Fitting a minibinder to an Aeromonas S24 family peptidase

Let us begin with a tyrosine. It sits in a loop near the start of our target, an S24 family peptidase from Aeromonas, or possibly one domain of it, and offers a broad aromatic ring tipped with a hydroxyl. Facing it is an 80-residue minibinder. Every structure and outcome we discuss is a computer prediction, and none has been measured in the laboratory.

Here is the target: MTYQSDEFTTIPAYQVEASAGHGSQITDEAMAEQMAFRTDWLRREGFDPAKMAVIRAKGDSMEPTINDGDVILVRLKNGEAPRDGLYVLRLDGGLFVKRLQFDLGGVRIISDNPLYKSRDLSKAELAELDLVGRVVWAGKKF

And here is the starting binder: ELAIMFRTPEEMVSFFARRAEAGKQSARALAPLLYIAREQLPPGSPLRQEVERLALERHRQDPDGDYPLFDKNGEFIPPQ

Our tyrosine is the target's Tyr3, and both the first and second helices of the binder lean on it. Nearby, the binder's first strand pairs with the target's strand through backbone hydrogen bonds to Gln34 and Ala36. Each variant makes replacements in the parent sequence, the best binder so far, and is compared with it.

We start with Met5→Trp and Phe15→Val. The binder's Met5, in the strand, rests on the target's Ala13, Glu33 and Met35, while its Phe15, in the first helix, meets the target's Phe8. The pair is a predicted loss for binding. No reliable pose emerges. Tryptophan may be too bulky, or valine too short to replace an aromatic contact.

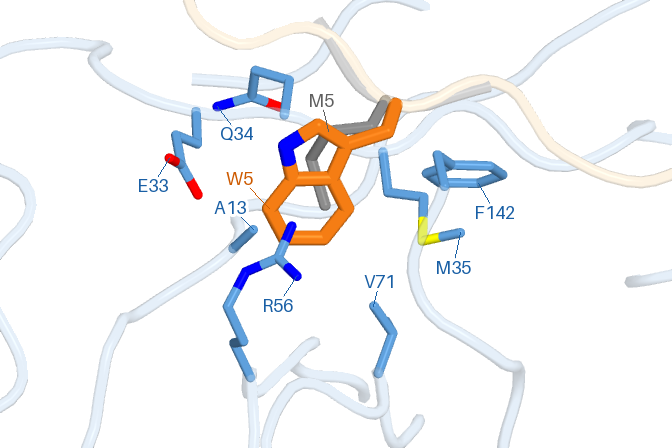
Met5→Trp near the target's Ala13, Glu33 and Met35, with the old side chain gray, the new one orange and target residues blue. Here and below, any dashes link polar atoms that lie close in one sampled model; the discussion ignores those that don't recur across predictions.

Now take Glu1→Gln and Gln25→Leu, at loop positions that only graze the target's Arg38 and Tyr3, respectively. All told, this variant is predicted to bind more strongly, and it becomes the parent sequence. The new side chains still only graze their neighbors. Elsewhere, the binder's Ala29 gains a backbone hydrogen bond to the target's Tyr3, and its Tyr35 leaves the target's Met1. The benefit may therefore be indirect.

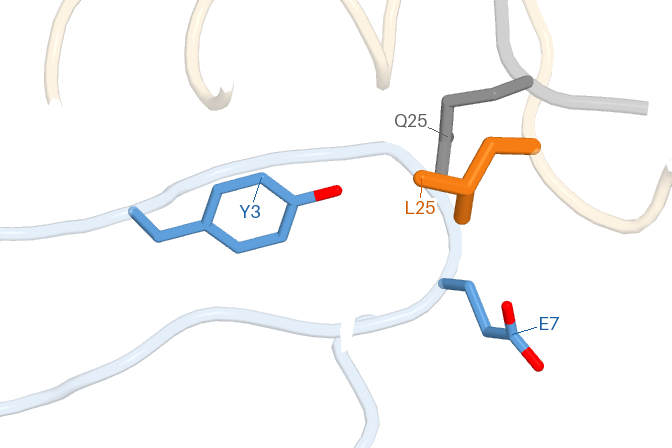
Gln25→Leu beside the target's Tyr3 and Glu7.

Next come Ala3→Tyr and Met12→Asp. The binder's Ala3, just before the strand, nestles against the target's Met35 and Phe37, and its Met12, in the first helix, lies on the target's Gln34. Here the modelled bond with the target is far weaker than in the parent sequence. The binder finds no convincing placement, perhaps because tyrosine crowds a small space or aspartate brings charge where methionine packed.

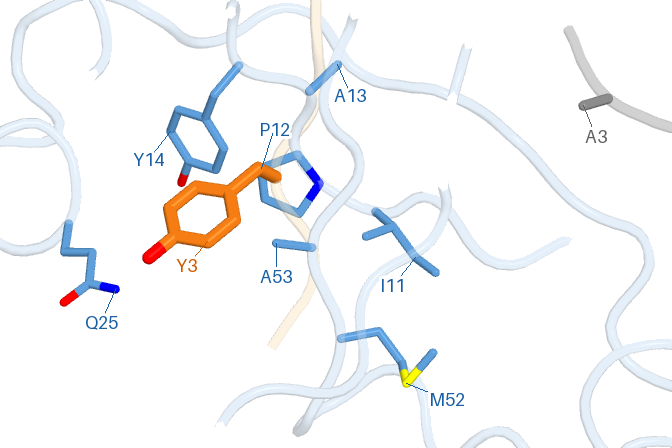
Ala3→Tyr laid onto the parent's pose, with target residues including Ile11, Pro12 and Ala13.

Consider Ile4→Ala with Met12→Ala. The binder's Ile4 touches the target's Phe8 and forms a backbone hydrogen bond with the target's Ala36, while Met12 again starts on the target's Gln34. Owing to these replacements, the predicted complex weakens greatly. Its arrangement becomes uncertain. Alanine can make the same backbone bond, so lost hydrophobic bulk is the likelier cause.

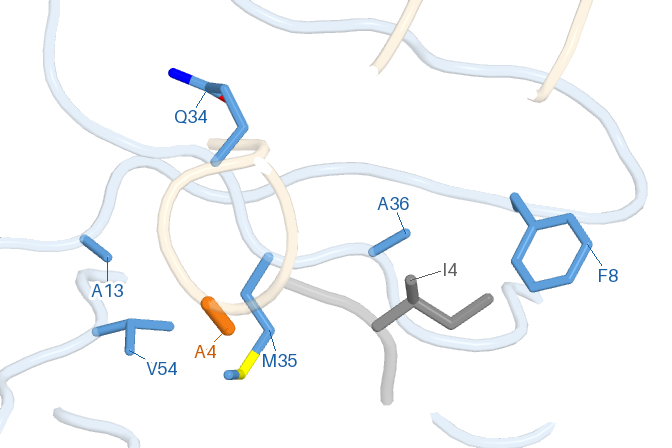
Ile4→Ala laid onto the parent's pose, near the target's Phe8 and Ala36.

In the binder's second helix, Pro32→Glu changes a residue lying against the target's Tyr3. This replacement is a predicted gain for binding, and we carry it forward. Glutamate lies against the same tyrosine, so the contacts offer little explanation. Possibly it steadies the helix by restoring the backbone NH that proline lacks.

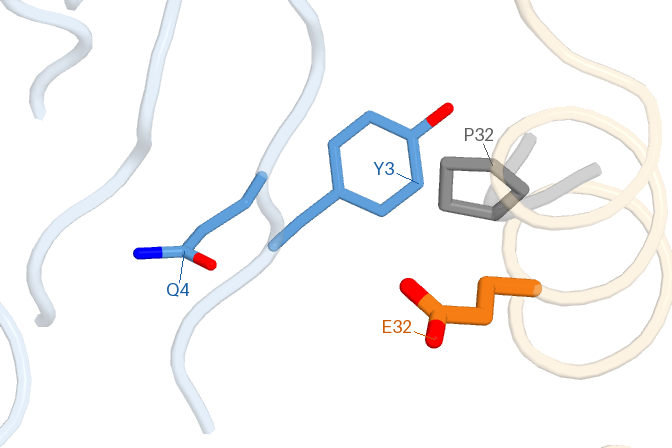
Pro32→Glu beside the target's Tyr3 and Gln4.

We turn to Met12→Arg and Leu25→Met. In this parent, the binder's Met12 reaches the target's Tyr3, Thr10 and Gln34, while its Leu25 brushes the target's Tyr3 and Ser5. Overall, the variant is expected to bind much more weakly. There is no dependable pose to inspect. Putting a charge into methionine's packed position seems the harsher change, though we cannot separate the two.

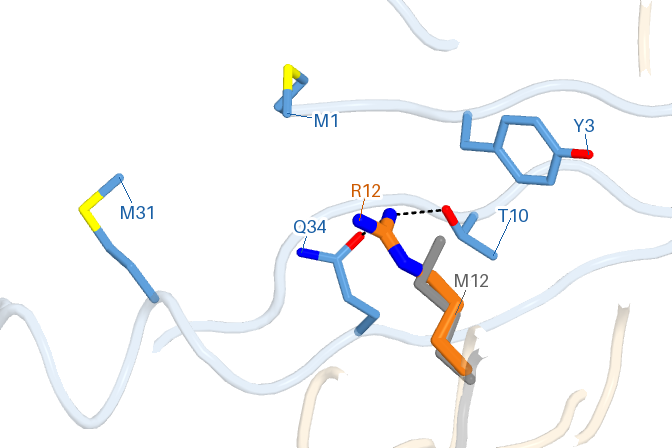
Met12→Arg among the target's Tyr3, Thr10, Met31 and Gln34.

What about Leu2→Tyr with Leu30→Asp? The binder's Leu2, in the opening loop, sits on the target's Trp41 and Trp137 and hydrogen-bonds to the backbone of its Arg38. The binder's Leu30, in the second helix, skims the target's Tyr3. In this variant, the computed bond is far weaker than in the parent sequence. The new tyrosine keeps the hydrogen bond but trades the tryptophans for Arg38, the aspartate makes no lasting contact, and the binder's Lys24 leaves the target's Glu7. Aspartate may unsettle the helix, though tyrosine could also contribute.

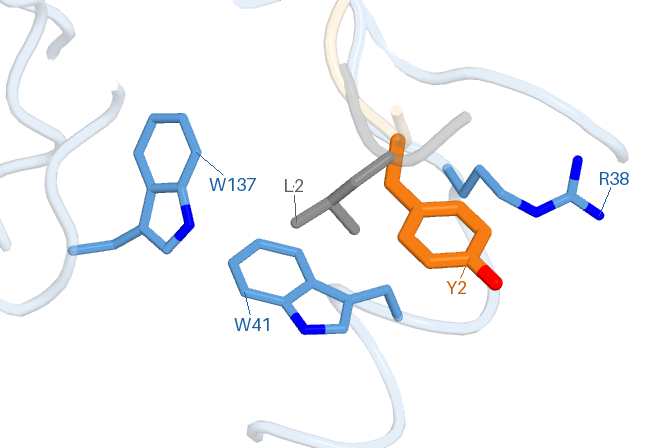
Leu2→Tyr near the target's Arg38, Trp41 and Trp137.

Leu2→Pro alters that same leucine on the target's tryptophans, this time with Glu10→Asp, at a first-helix position with no persistent target contact. With these replacements, the modelled complex strengthens, and both enter the parent sequence. Proline gives up the tryptophans and the hydrogen bond, merely brushing the target's Ala36, and aspartate stays out of contact. The contacts do not explain the gain, although proline might stiffen the lead-in to the strand.

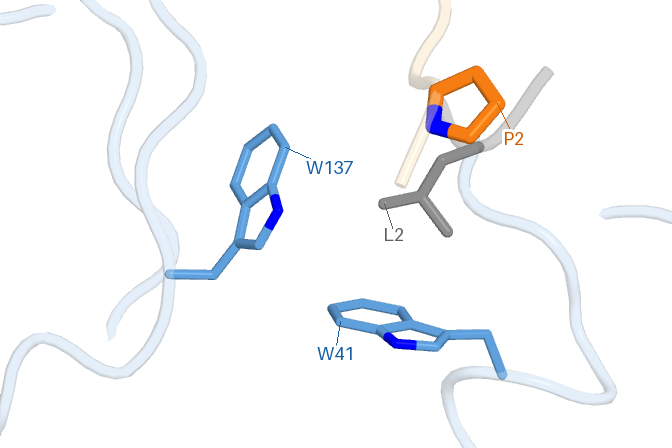
Leu2→Pro with the target's Trp41 and Trp137.

Now for Arg7→Glu and Met12→Leu. The binder's Arg7, just past the strand, forms a salt bridge with the target's Glu33 but lies near the target's like-charged Arg56. The binder's Met12 now touches the target's Tyr3, Met31 and Gln34. The combination is a predicted loss for binding. The new glutamate pairs with Arg56 but faces Glu33, exchanging one repulsion for another. Leucine keeps Met31 and Gln34 yet misses Tyr3, perhaps for lack of reach, although the binder's Ile4 regains the target's Phe8.

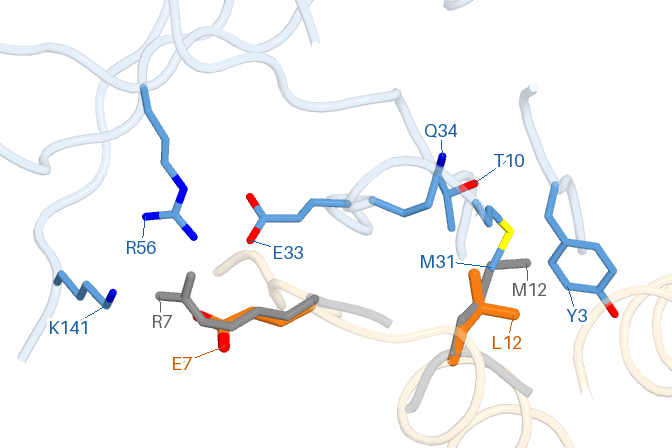
Met12→Leu and Arg7→Glu with the target's Tyr3, Met31, Glu33, Gln34 and Arg56.

Leu33→Trp replaces another second-helix residue that presses on the target's Tyr3. All told, this variant is predicted to bind far more weakly. No trustworthy pose remains. With just one replacement, we can assign the effect to this position, where leucine's size and shape probably fit in a way the large indole ring cannot.

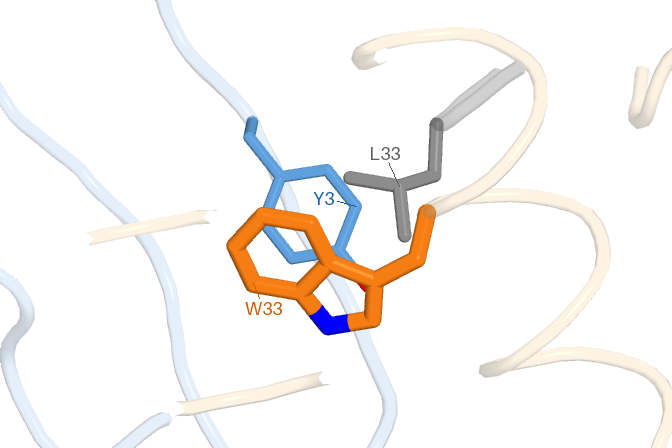
Leu33→Trp beside the target's Tyr3.

Staying in that helix, we have Ala29→Gly and Glu32→Asp. Both old residues meet the target's Tyr3, alanine by a backbone hydrogen bond and glutamate by packing. The expected bond with the target is much weaker than in the parent sequence. Those contacts survive, and the binder's Ile4 picks up the target's Phe8, but the binder's Phe6, Lys24 and Leu33 lose the target's Thr10, Glu7 and Tyr3, respectively. Glycine and aspartate both favor helices less, so the supporting structure may loosen.

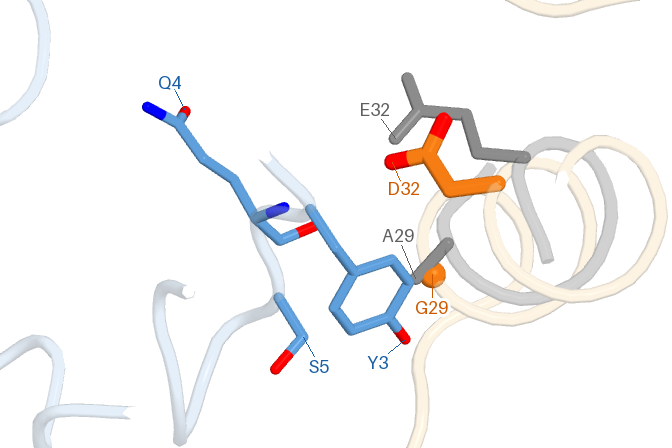
Ala29→Gly and Glu32→Asp near the target's Tyr3, Gln4 and Ser5.

Next are Ile4→Tyr and Gln40→Asn. The binder's Ile4 holds the backbone of the target's Ala36, and its Gln40, in the second helix, rests on the target's Met31. Owing to this pair, the computed complex weakens. Tyrosine keeps the hydrogen bond and adds contact with the target's Phe8, while the shorter asparagine scarcely reaches Met31. That lost reach may outweigh the new aromatic contact.

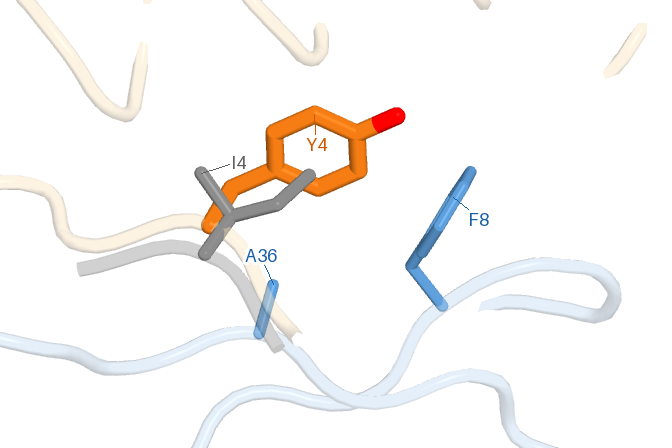
Ile4→Tyr with the target's Phe8 and Ala36.

Take Met5→Ile with Pro9→Gln. The binder's Met5 spans the target's Ala13 and Met35, and its Pro9, in the first helix, touches the target's Met31. Together they are a predicted loss for binding. Isoleucine retains only Met35, and glutamine swaps Met31 for a hydrogen bond to the target's Gln34. The binder's Ile4 gains the target's Phe8, but its Ala3, Phe6 and Met12 lose packing on the target's Met35, Gln34 and Tyr3, respectively. The fit seems to slip across several positions.

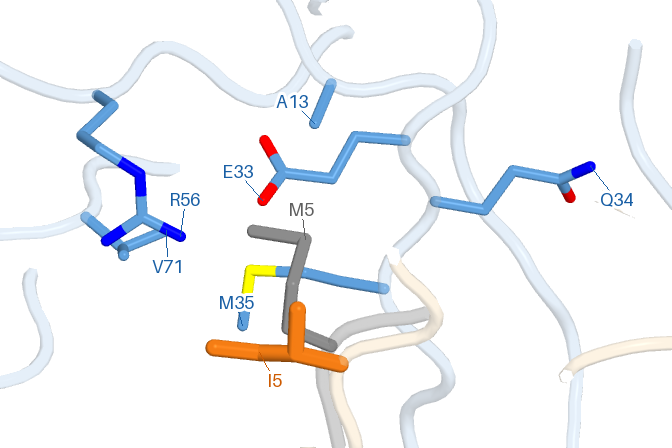
Met5→Ile among the target's Ala13, Glu33 and Met35.

Met5→Thr revisits that methionine over the target's Ala13 and Met35, alongside Phe16→Thr, which replaces a first-helix ring touching the target's Tyr3, Phe8 and Thr10. This variant is expected to bind much more weakly overall. Its position on the target is unresolved. Small, polar threonines probably leave both surfaces poorly covered.

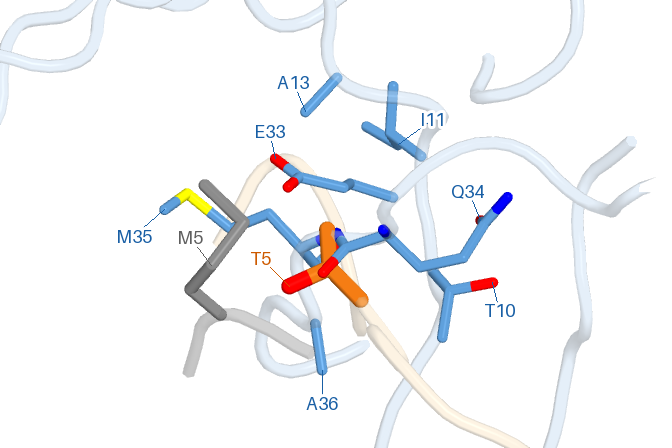
Met5→Thr laid onto the parent's pose, near the target's Ala13 and Met35.

Within the strand, we now pair Met5→Asp with Phe6→Tyr. Beside the same methionine, the binder's Phe6 lies on the target's Thr10, Gln34 and Ala36 and bonds to the backbone of Gln34. The modelled bond with the target is far weaker than in the parent sequence. No credible pose appears. Aspartate probably suits the nonpolar patch poorly, though tyrosine's extra hydroxyl could also interfere.

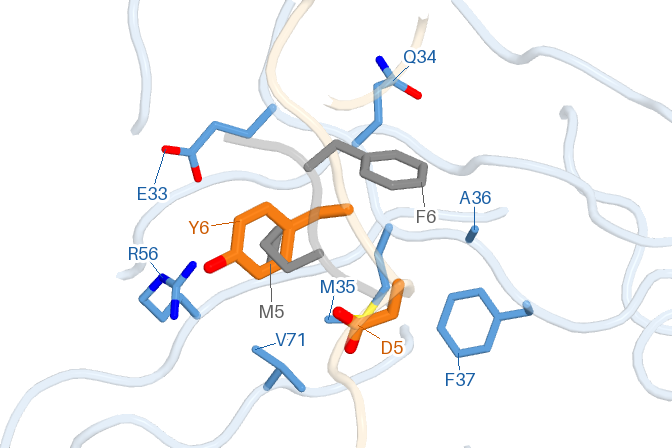
Phe6→Tyr and Met5→Asp laid onto the parent's pose, along the target's Glu33, Gln34, Met35 and Ala36.

Back in the second helix are Leu33→Glu and Ile36→Val. Both old residues touch the target's Tyr3, and the isoleucine also reaches its Met1. With this pair, the predicted complex weakens sharply. The binder has no well-defined placement. Adding charge and trimming a side chain plausibly spoil the hydrophobic cradle around the tyrosine.

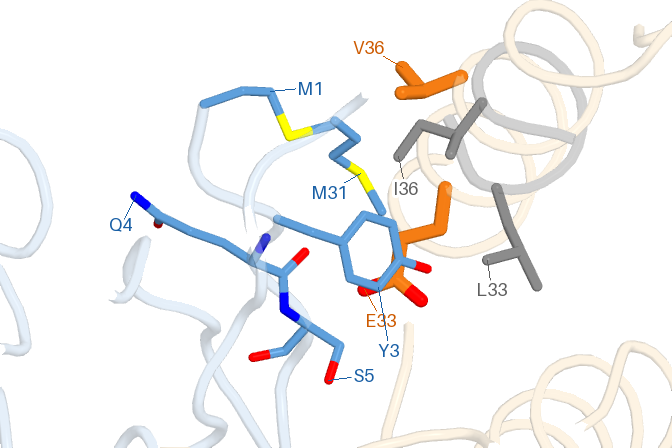
Ile36→Val and Leu33→Glu laid onto the parent's pose, near the target's Met1 and Tyr3.

Consider Ala3→Asp and Gln40→His. The binder's Ala3 tucks against the target's Met35, Phe37 and Trp137, and its Gln40 lies on the target's Met31. These replacements are a predicted loss for binding. Histidine preserves the Met31 contact, but aspartate keeps only Met35, suggesting that a charge is unwelcome beside the aromatic rings.

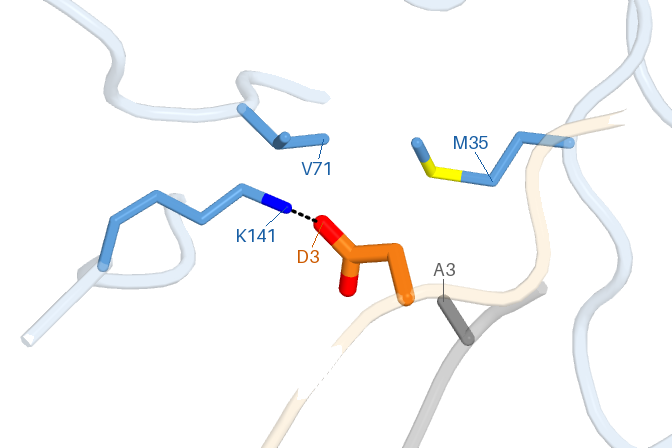
Ala3→Asp near the target's Met35, Val71 and Lys141, with the old binder laid onto the new pose.

Our best design, then, carries Glu1→Gln, Leu2→Pro, Glu10→Asp, Gln25→Leu and Pro32→Glu. It is predicted to bind far better than the starting binder, with a confidently modelled interface.

Here is its sequence: QPAIMFRTPDEMVSFFARRAEAGKLSARALAELLYIAREQLPPGSPLRQEVERLALERHRQDPDGDYPLFDKNGEFIPPQ

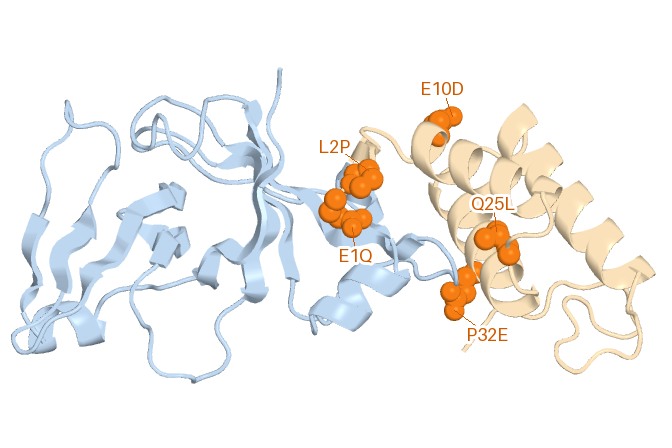
The final complex, with the target pale blue, the binder pale orange and side chains that differ from the start as orange spheres.

So what does this target want? The predictions favor a snug cradle for its Tyr3, built from the binder's Met12, Phe16, Leu33 and Ile36, with helix-friendly Ala29 and Glu32 alongside. The binder's Phe15 and Phe16 supply aromatic rings against the target's Phe8.

They also favor a strand paired through the binder's Ile4 and Phe6, with a small nonpolar residue at position 3 and a flexible methionine at position 5 over the target's Met35. At the edges, the binder's Arg7 and Arg19 meet the target's Glu33 and Glu7, and its Pro9 and Gln40 cover the target's Met31. Leucine at binder position 2 appears dispensable.

The things to avoid appear to be charge at binder positions 3, 5, 12 and 33, oversized rings at 3, 5 and 33, shortened hydrophobic side chains, and residues that loosen the second helix. Most of this is inferred from paired replacements, since only Pro32→Glu and Leu33→Trp stand alone, and whether any of these designs really binds remains unknown.